Antibody recognition of an aromatic, lysine-edged site on a phage related protein

A site that combines exposed aromatic rings with charged side chains poses two chemical problems: the rings must be covered, and any polar group that loses its water needs a new partner. The phage related protein from Bacillales, represented here by what may be a single domain, offered such a site to an antibody Fv.

Target sequence: MFIIQNIETEFYLKHNGSESLEHPYIEVACPGDAEAFSSLKHAKYAVTWYCDMFKKWRIIDVYEGKSYVKNKIFEFVLEEAM

Starting design: VH: EVQLQQSGAELVRAGSSVKMSCKASGYTFTYAIYNWVKQRPGQGLEWIGYIFTSNGNTKYNEKFKGKTTLTVDKSSSTAYMQLRSLTSEDSAVYFCARWELWTPEVLRDYWGQGTTLTVSS VL: DIQMTQTTSSLSASLGDRVTISCRASQDIDFFLNWYQQKPDGTVSLLIYYEDDLQSGVPSRFSGSGSGTDYSLTISNLEQEDIATYFCQQQNPEVITFGGGTKLEIK

Antibody residues are marked HC (heavy chain) or LC (light chain) and numbered sequentially along each chain; unmarked residues belong to the target. All structures and effects on binding described here were computed, not measured in a laboratory.

The site centred on a helical stretch bearing Lys41, His42, Lys44, Tyr45, Thr48, Trp49 and Tyr50. In the starting model, the light chain met the lysines, both chains surrounded Trp49, and CDR-H3 reached toward Phe37. Each variant was made from, and compared with, the best design so far, called the working design.

The variant with HC Thr28→Ile, HC Lys59→His and LC Pro93→Trp underperformed in silico. Isoleucine gave up the hydrogen bond from HC Thr28 to Glu19, while HC 59 had no steady contact before or after. In CDR-L3, proline had rested on Thr48 and Trp49, but the tryptophan lay against Phe74 instead, perhaps too bulky for the original space.

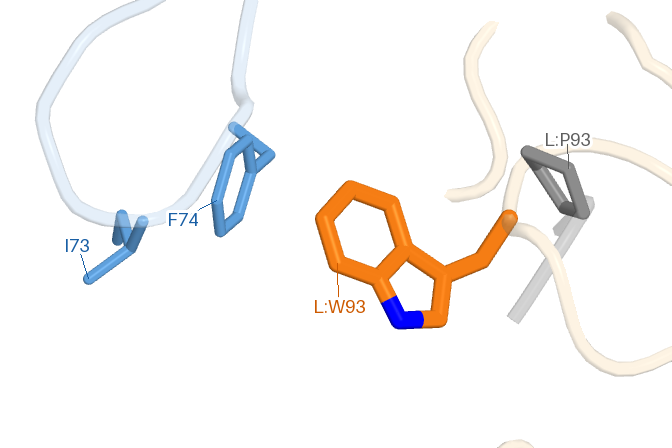
LC Pro93→Trp near Ile73 and Phe74, with the old binder laid onto the new pose; in the close-ups the old side chain is gray, the new one orange and the target's residues blue. Each close-up shows one of several predicted models, with close polar atoms joined by dashes; the text goes by what most predictions agree on, which may be fewer bonds.

Combining HC Phe52→Leu, LC Phe32→Gln and LC Asp53→Thr gave a large predicted loss. HC Phe52 had covered Met53, LC Phe32 had lain across Lys44, Tyr45 and Thr48, and LC Asp53 had hydrogen-bonded to His42. The variant could not be placed reliably, so its contacts and the share of each mutation remained unknown.

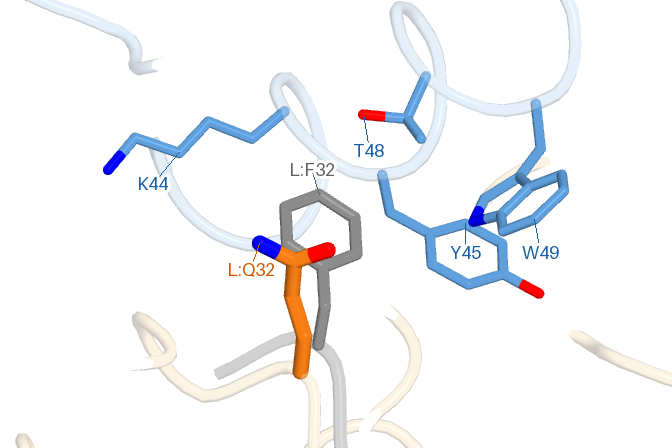
LC Phe32→Gln with Lys44, Tyr45, Thr48 and Trp49.

HC Lys59→Gly alone was predicted to impair binding. Neither residue held a steady contact with the target, so the contacts did not explain the result. As histidine had also appeared here in a losing variant, the lysine may have served some indirect role.

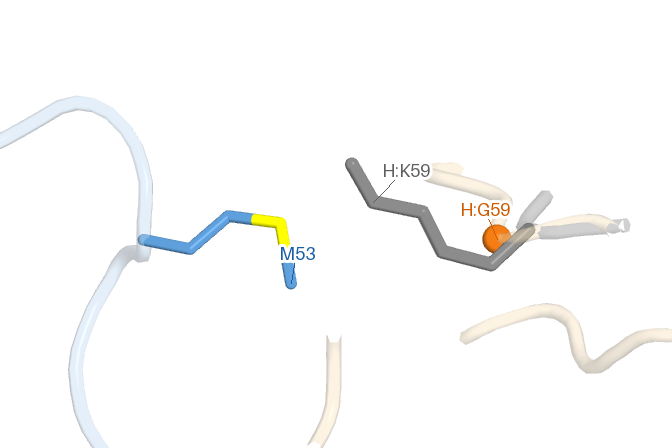
HC Lys59→Gly with Met53.

HC Glu105→Val came out ahead in the prediction. This CDR-H3 glutamate had only grazed His42, whereas valine packed against both His42 and Phe37. A small nonpolar side chain probably suited these rings better than a carboxylate, which is costly to strip of water. Elsewhere, HC Phe52 gained Phe54, while HC Lys74 lost its salt bridge to Glu22. The variant became the working design.

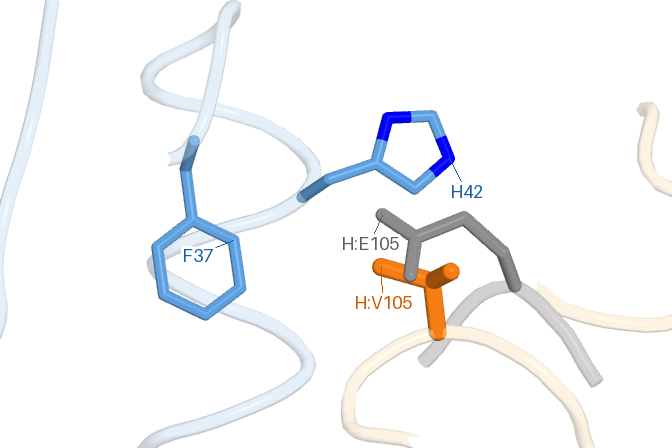
HC Glu105→Val beside Phe37 and His42, with the old binder laid onto the new pose.

With LC Glu51→Gln, predicted binding was essentially unchanged. A salt bridge from CDR-L2 to Lys41 became a hydrogen bond. A neutral partner seemed sufficient, perhaps because LC Asp52 already balanced the lysine's charge. The mutation was not kept at this stage.

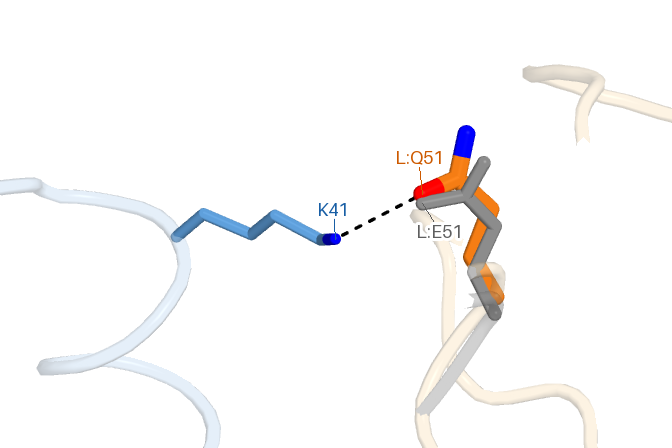
LC Glu51→Gln with Lys41.

A variant joining HC Phe29→Tyr, LC Glu51→Gln and LC Gln91→Asp outperformed the working design in silico and replaced it. In CDR-H1, HC 29 exchanged Leu21 for Glu19 and Pro24, and LC Gln51 both hydrogen-bonded to and packed against Lys41. LC Gln91 had simply leaned on Trp49; aspartate added hydrogen bonds through its side chain and backbone. An indole NH is a natural donor for a carboxylate, making this a plausible source of the gain, although the mutation was not tested alone.

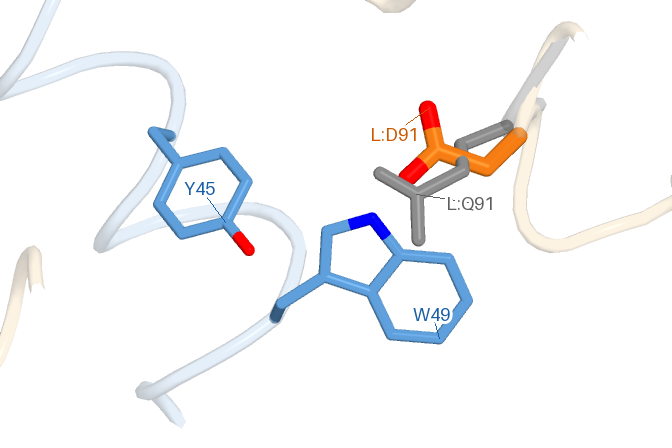
LC Gln91→Asp with Tyr45 and Trp49.

HC Tyr29→Leu, HC Leu101→Tyr and HC Thr103→Ser together made no clear difference in the prediction. HC Leu29 kept Glu19 but lost Pro24. HC Tyr101 retained the leucine's packing on Tyr45 and Trp49, adding Tyr50 and a hydrogen bond to Tyr45, while HC 103 still only brushed His15 and Tyr50. Gains and losses may have cancelled, and the working design stood.

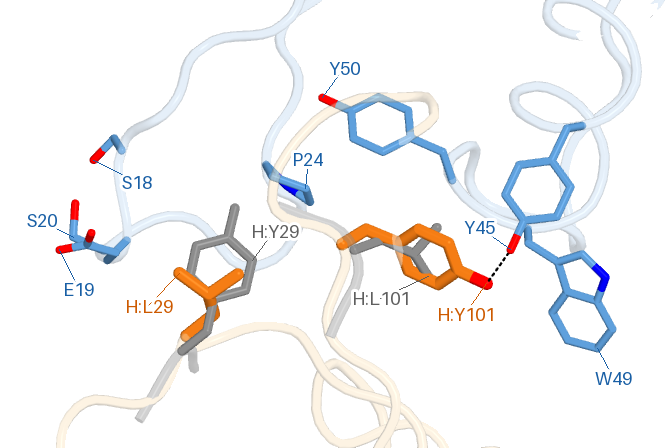
HC Leu101→Tyr and HC Tyr29→Leu with target residues including Glu19, Pro24, Tyr45, Trp49 and Tyr50.

For HC Asn57→Lys, LC Phe32→Met and LC Pro93→Leu, predicted binding was much weaker. HC 57 remained on Phe54. Methionine held Tyr45 and Thr48 but missed Phe74, which LC Phe32 had reached in the working design. LC Leu93 left Thr48, Trp49 and Met53 for Phe74 and Glu75. This echoed the earlier tryptophan and suggested that compact proline fitted against the helix better than larger side chains.

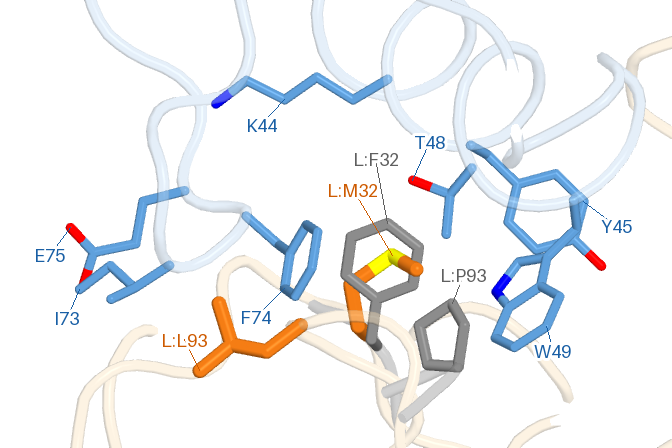
LC Phe32→Met and LC Pro93→Leu with target residues including Tyr45, Thr48, Trp49, Phe74 and Glu75.

The combination of HC Tyr50→Arg, HC Leu101→Pro and LC Tyr50→Glu fell far behind in the prediction. HC Arg50 and HC Pro101 still touched Trp49, but the proline lost Tyr45, and HC Pro104 and HC Val105 came away from Phe37. LC Tyr50 had packed on Lys41, His42 and Tyr45 while hydrogen-bonding to the Lys41 backbone. Glutamate lost that side-chain bond and the His42 contact. Neither the added negative charge nor a new salt bridge from LC Asp53 to Lys41 rescued the variant.

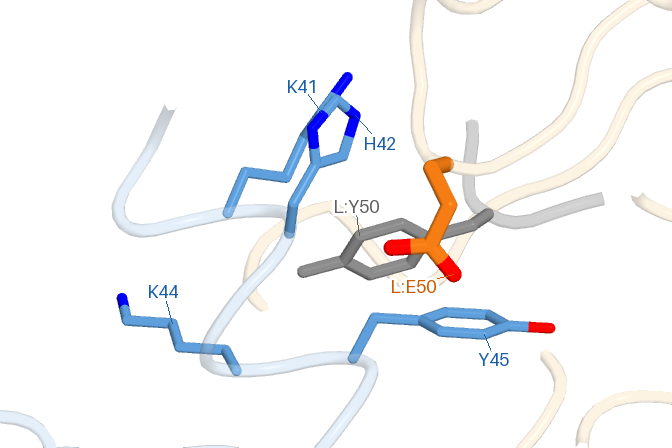
LC Tyr50→Glu with Lys41, His42, Lys44 and Tyr45.

LC Ile96→Leu left predicted binding about level and was not adopted here. Leucine packed on Trp49, which isoleucine had scarcely reached, but LC Pro93 lost Thr48, Trp49 and Met53. One CDR-L3 contact had apparently been traded for others.

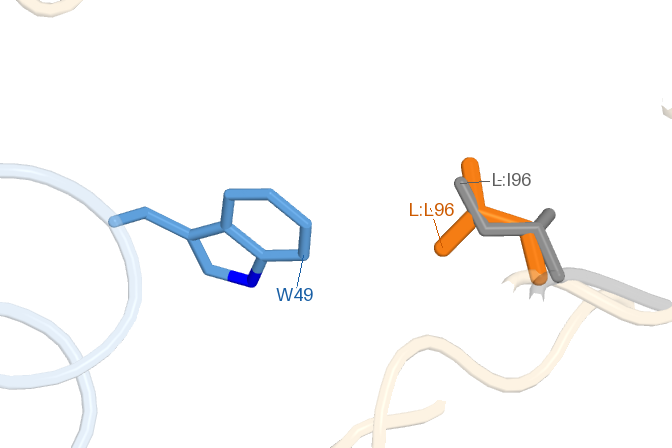
LC Ile96→Leu with Trp49.

A predicted loss followed HC Ile33→Ser, LC Tyr50→Phe and LC Asp53→Glu. Serine no longer reached Trp49 as HC Ile33 had, while LC Glu53 preserved the hydrogen bond to His42. LC Phe50 kept the tyrosine's packing but lost its hydrogen bonds to Lys41. Either the missing hydroxyl or the thinner cover on Trp49 could have contributed.

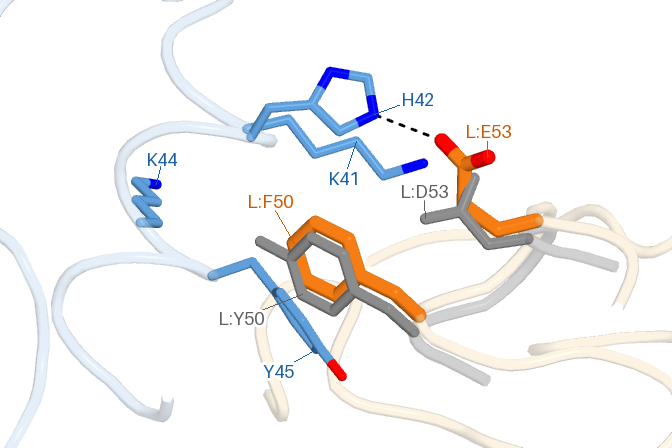
LC Tyr50→Phe and LC Asp53→Glu with Lys41, His42, Lys44 and Tyr45.

Together, HC Tyr29→Trp, LC Phe32→Leu and LC Asp52→Tyr were predicted to impair binding severely. The original residues had supplied packing on Glu19 and Pro24, a ring against Tyr45, Thr48 and Phe74, and a salt bridge to Lys41, respectively. No trustworthy arrangement of the complex emerged, leaving the cause unresolved, though the change at LC 52 removed a countercharge for Lys41.

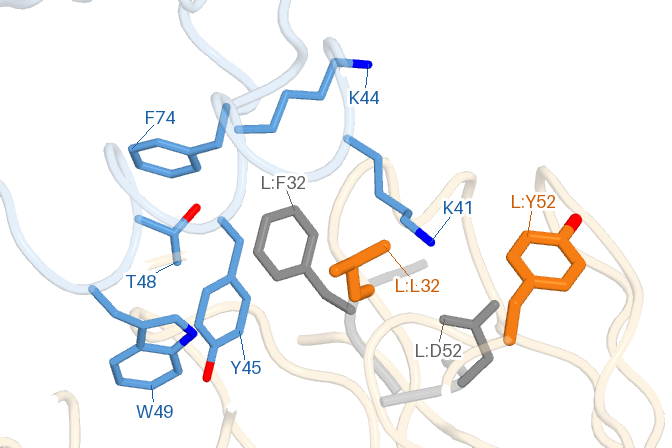
LC Phe32→Leu and LC Asp52→Tyr with target residues including Lys41, Tyr45, Thr48 and Phe74.

The variant carrying HC Tyr27→Phe, LC Tyr50→Ile and LC Gln51→Arg came out behind in the prediction. HC 27 lost its hydrogen bond to Glu19 along with its hydroxyl, and LC Ile50 lost the His42 contact and the hydrogen bonds to Lys41. LC Arg51 put a positive charge beside Lys41, a likely repulsion where glutamate and glutamine had both been attractive partners.

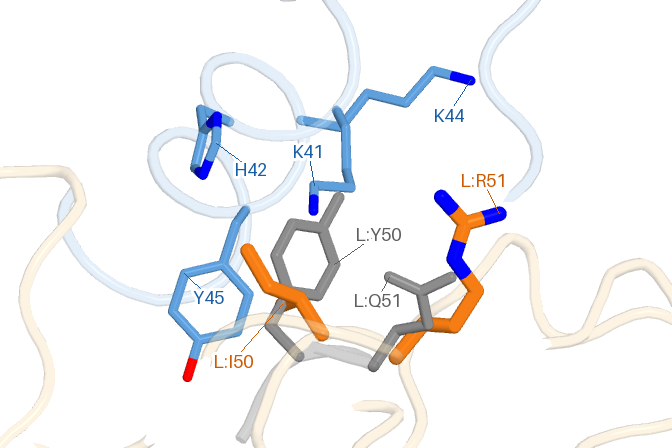
LC Tyr50→Ile and LC Gln51→Arg with Lys41, His42, Lys44 and Tyr45.

LC Phe32→Trp by itself produced a large predicted loss. The indole kept Tyr45 and Thr48 and exchanged Phe74 for Lys44, while LC Asp91 lost its backbone hydrogen bond to Trp49. The larger ring may have disturbed the neighbouring loop. Since glutamine, methionine and leucine had also appeared here in heavily losing variants, this CDR-L1 position seemed to need the particular shape of phenylalanine.

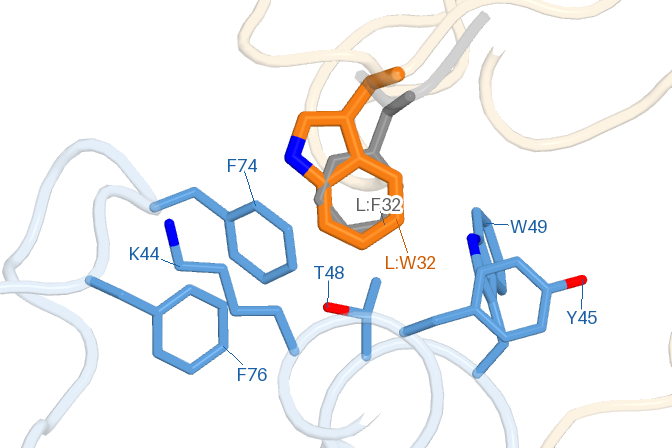
LC Phe32→Trp with Lys44, Tyr45, Thr48, Trp49, Phe74 and Phe76.

With HC Val106→Thr, LC Gln55→Glu and LC Ile96→Leu, predicted binding was stronger, and all were carried into the working design. HC 106 and LC 55 had no steady target contact before or after, and LC 96 remained at the fringe of Trp49. HC Phe52 regained Phe54, but the contacts offered little explanation. Because LC Leu96 alone had been neutral, the other mutations or the combination may have acted indirectly.

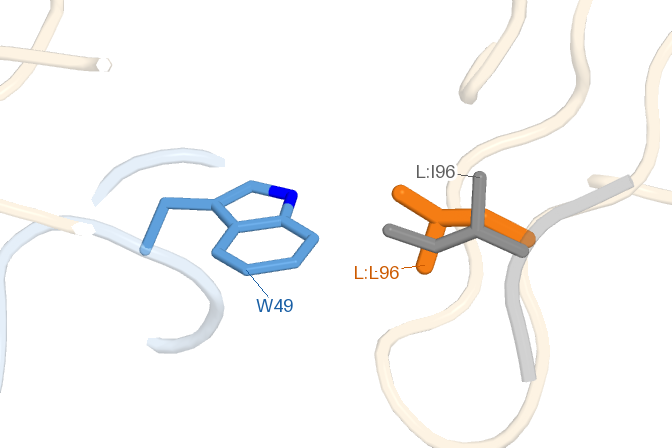
LC Ile96→Leu with Trp49.

HC Asn57→Val, LC Asp30→Ser and LC Tyr50→Asn jointly underperformed in silico. HC Val57 stayed on Phe54, although HC Phe52 lost it. LC Ser30 gave up the aspartate's packing and salt bridge with Lys44. LC Asn50 kept a hydrogen bond to Lys41 through its own backbone, but lost the side-chain bond and the His42 contact. The light chain's hold on both lysines thus appeared looser.

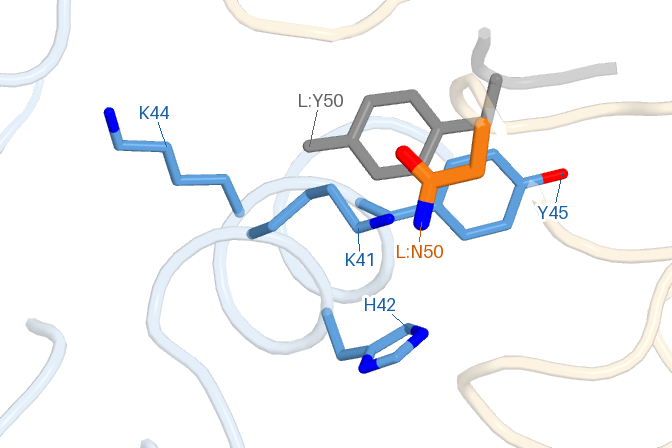
LC Tyr50→Asn with Lys41, His42, Lys44 and Tyr45.

Predicted binding was far weaker with HC Thr103→Phe, LC Phe31→Ile and LC Asp91→Ala. HC Phe103 packed on His15, Glu35, Phe37 and Tyr50, where threonine had made only glancing contact, and LC Ile31 added Lys44 to Lys41. However, LC Ala91 lost the hydrogen bonds to Trp49 and hardly touched it. The antibody shifted, drawing HC Tyr50 off Trp49 and HC Phe52 off Met53 and Phe54. New packing at the edge apparently could not offset this disruption at the centre.

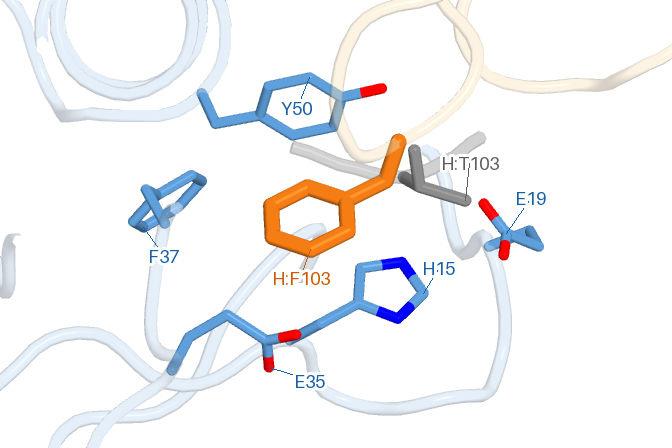
HC Thr103→Phe with His15, Glu19, Glu35, Phe37 and Tyr50.

The best design overall therefore carried HC Phe29→Tyr, HC Glu105→Val, HC Val106→Thr, LC Glu51→Gln, LC Gln55→Glu, LC Gln91→Asp and LC Ile96→Leu. It far outperformed the starting design in silico, with a confidently modelled interface.

Final design: VH: EVQLQQSGAELVRAGSSVKMSCKASGYTYTYAIYNWVKQRPGQGLEWIGYIFTSNGNTKYNEKFKGKTTLTVDKSSSTAYMQLRSLTSEDSAVYFCARWELWTPVTLRDYWGQGTTLTVSS VL: DIQMTQTTSSLSASLGDRVTISCRASQDIDFFLNWYQQKPDGTVSLLIYYQDDLESGVPSRFSGSGSGTDYSLTISNLEQEDIATYFCQQDNPEVLTFGGGTKLEIK

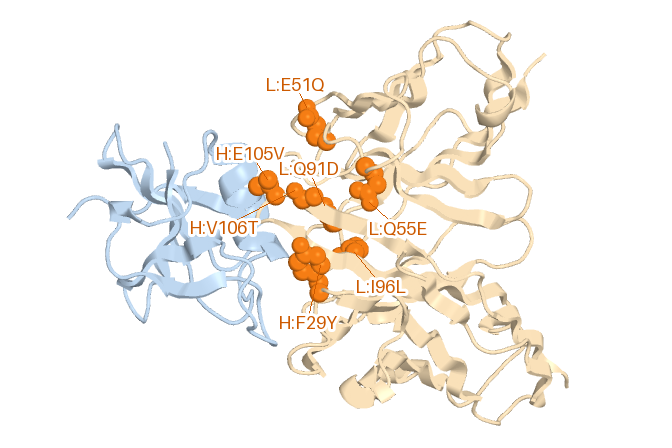
The whole final complex, with the target pale blue, the binder pale orange and side chains that differ from the start as orange spheres.

The predictions favored a binder that enclosed Trp49 with nonpolar and aromatic side chains (HC Ile33, HC Tyr50, HC Trp99, HC Leu101 and compact LC Pro93) and offered it a hydrogen-bond partner in LC Asp91. They favored small nonpolar residues against Phe37 (HC Pro104 and HC Val105) and an aromatic cover for Met53 and Phe54 (HC Phe52). Along the helix, they favored phenylalanine at LC 32, tyrosine at LC 50, and carboxylates for Lys44, Lys41 and His42 at LC 30, LC 52 and LC 53, with either glutamine or glutamate at LC 51.

Single mutations argued against tryptophan at LC 32, glutamate at HC 105 and glycine at HC 59. Combined mutations argued, less decisively, against positive charge beside Lys41, bulk at LC 93, replacing LC Tyr50, and giving up contacts with Trp49 for new ones at the rim.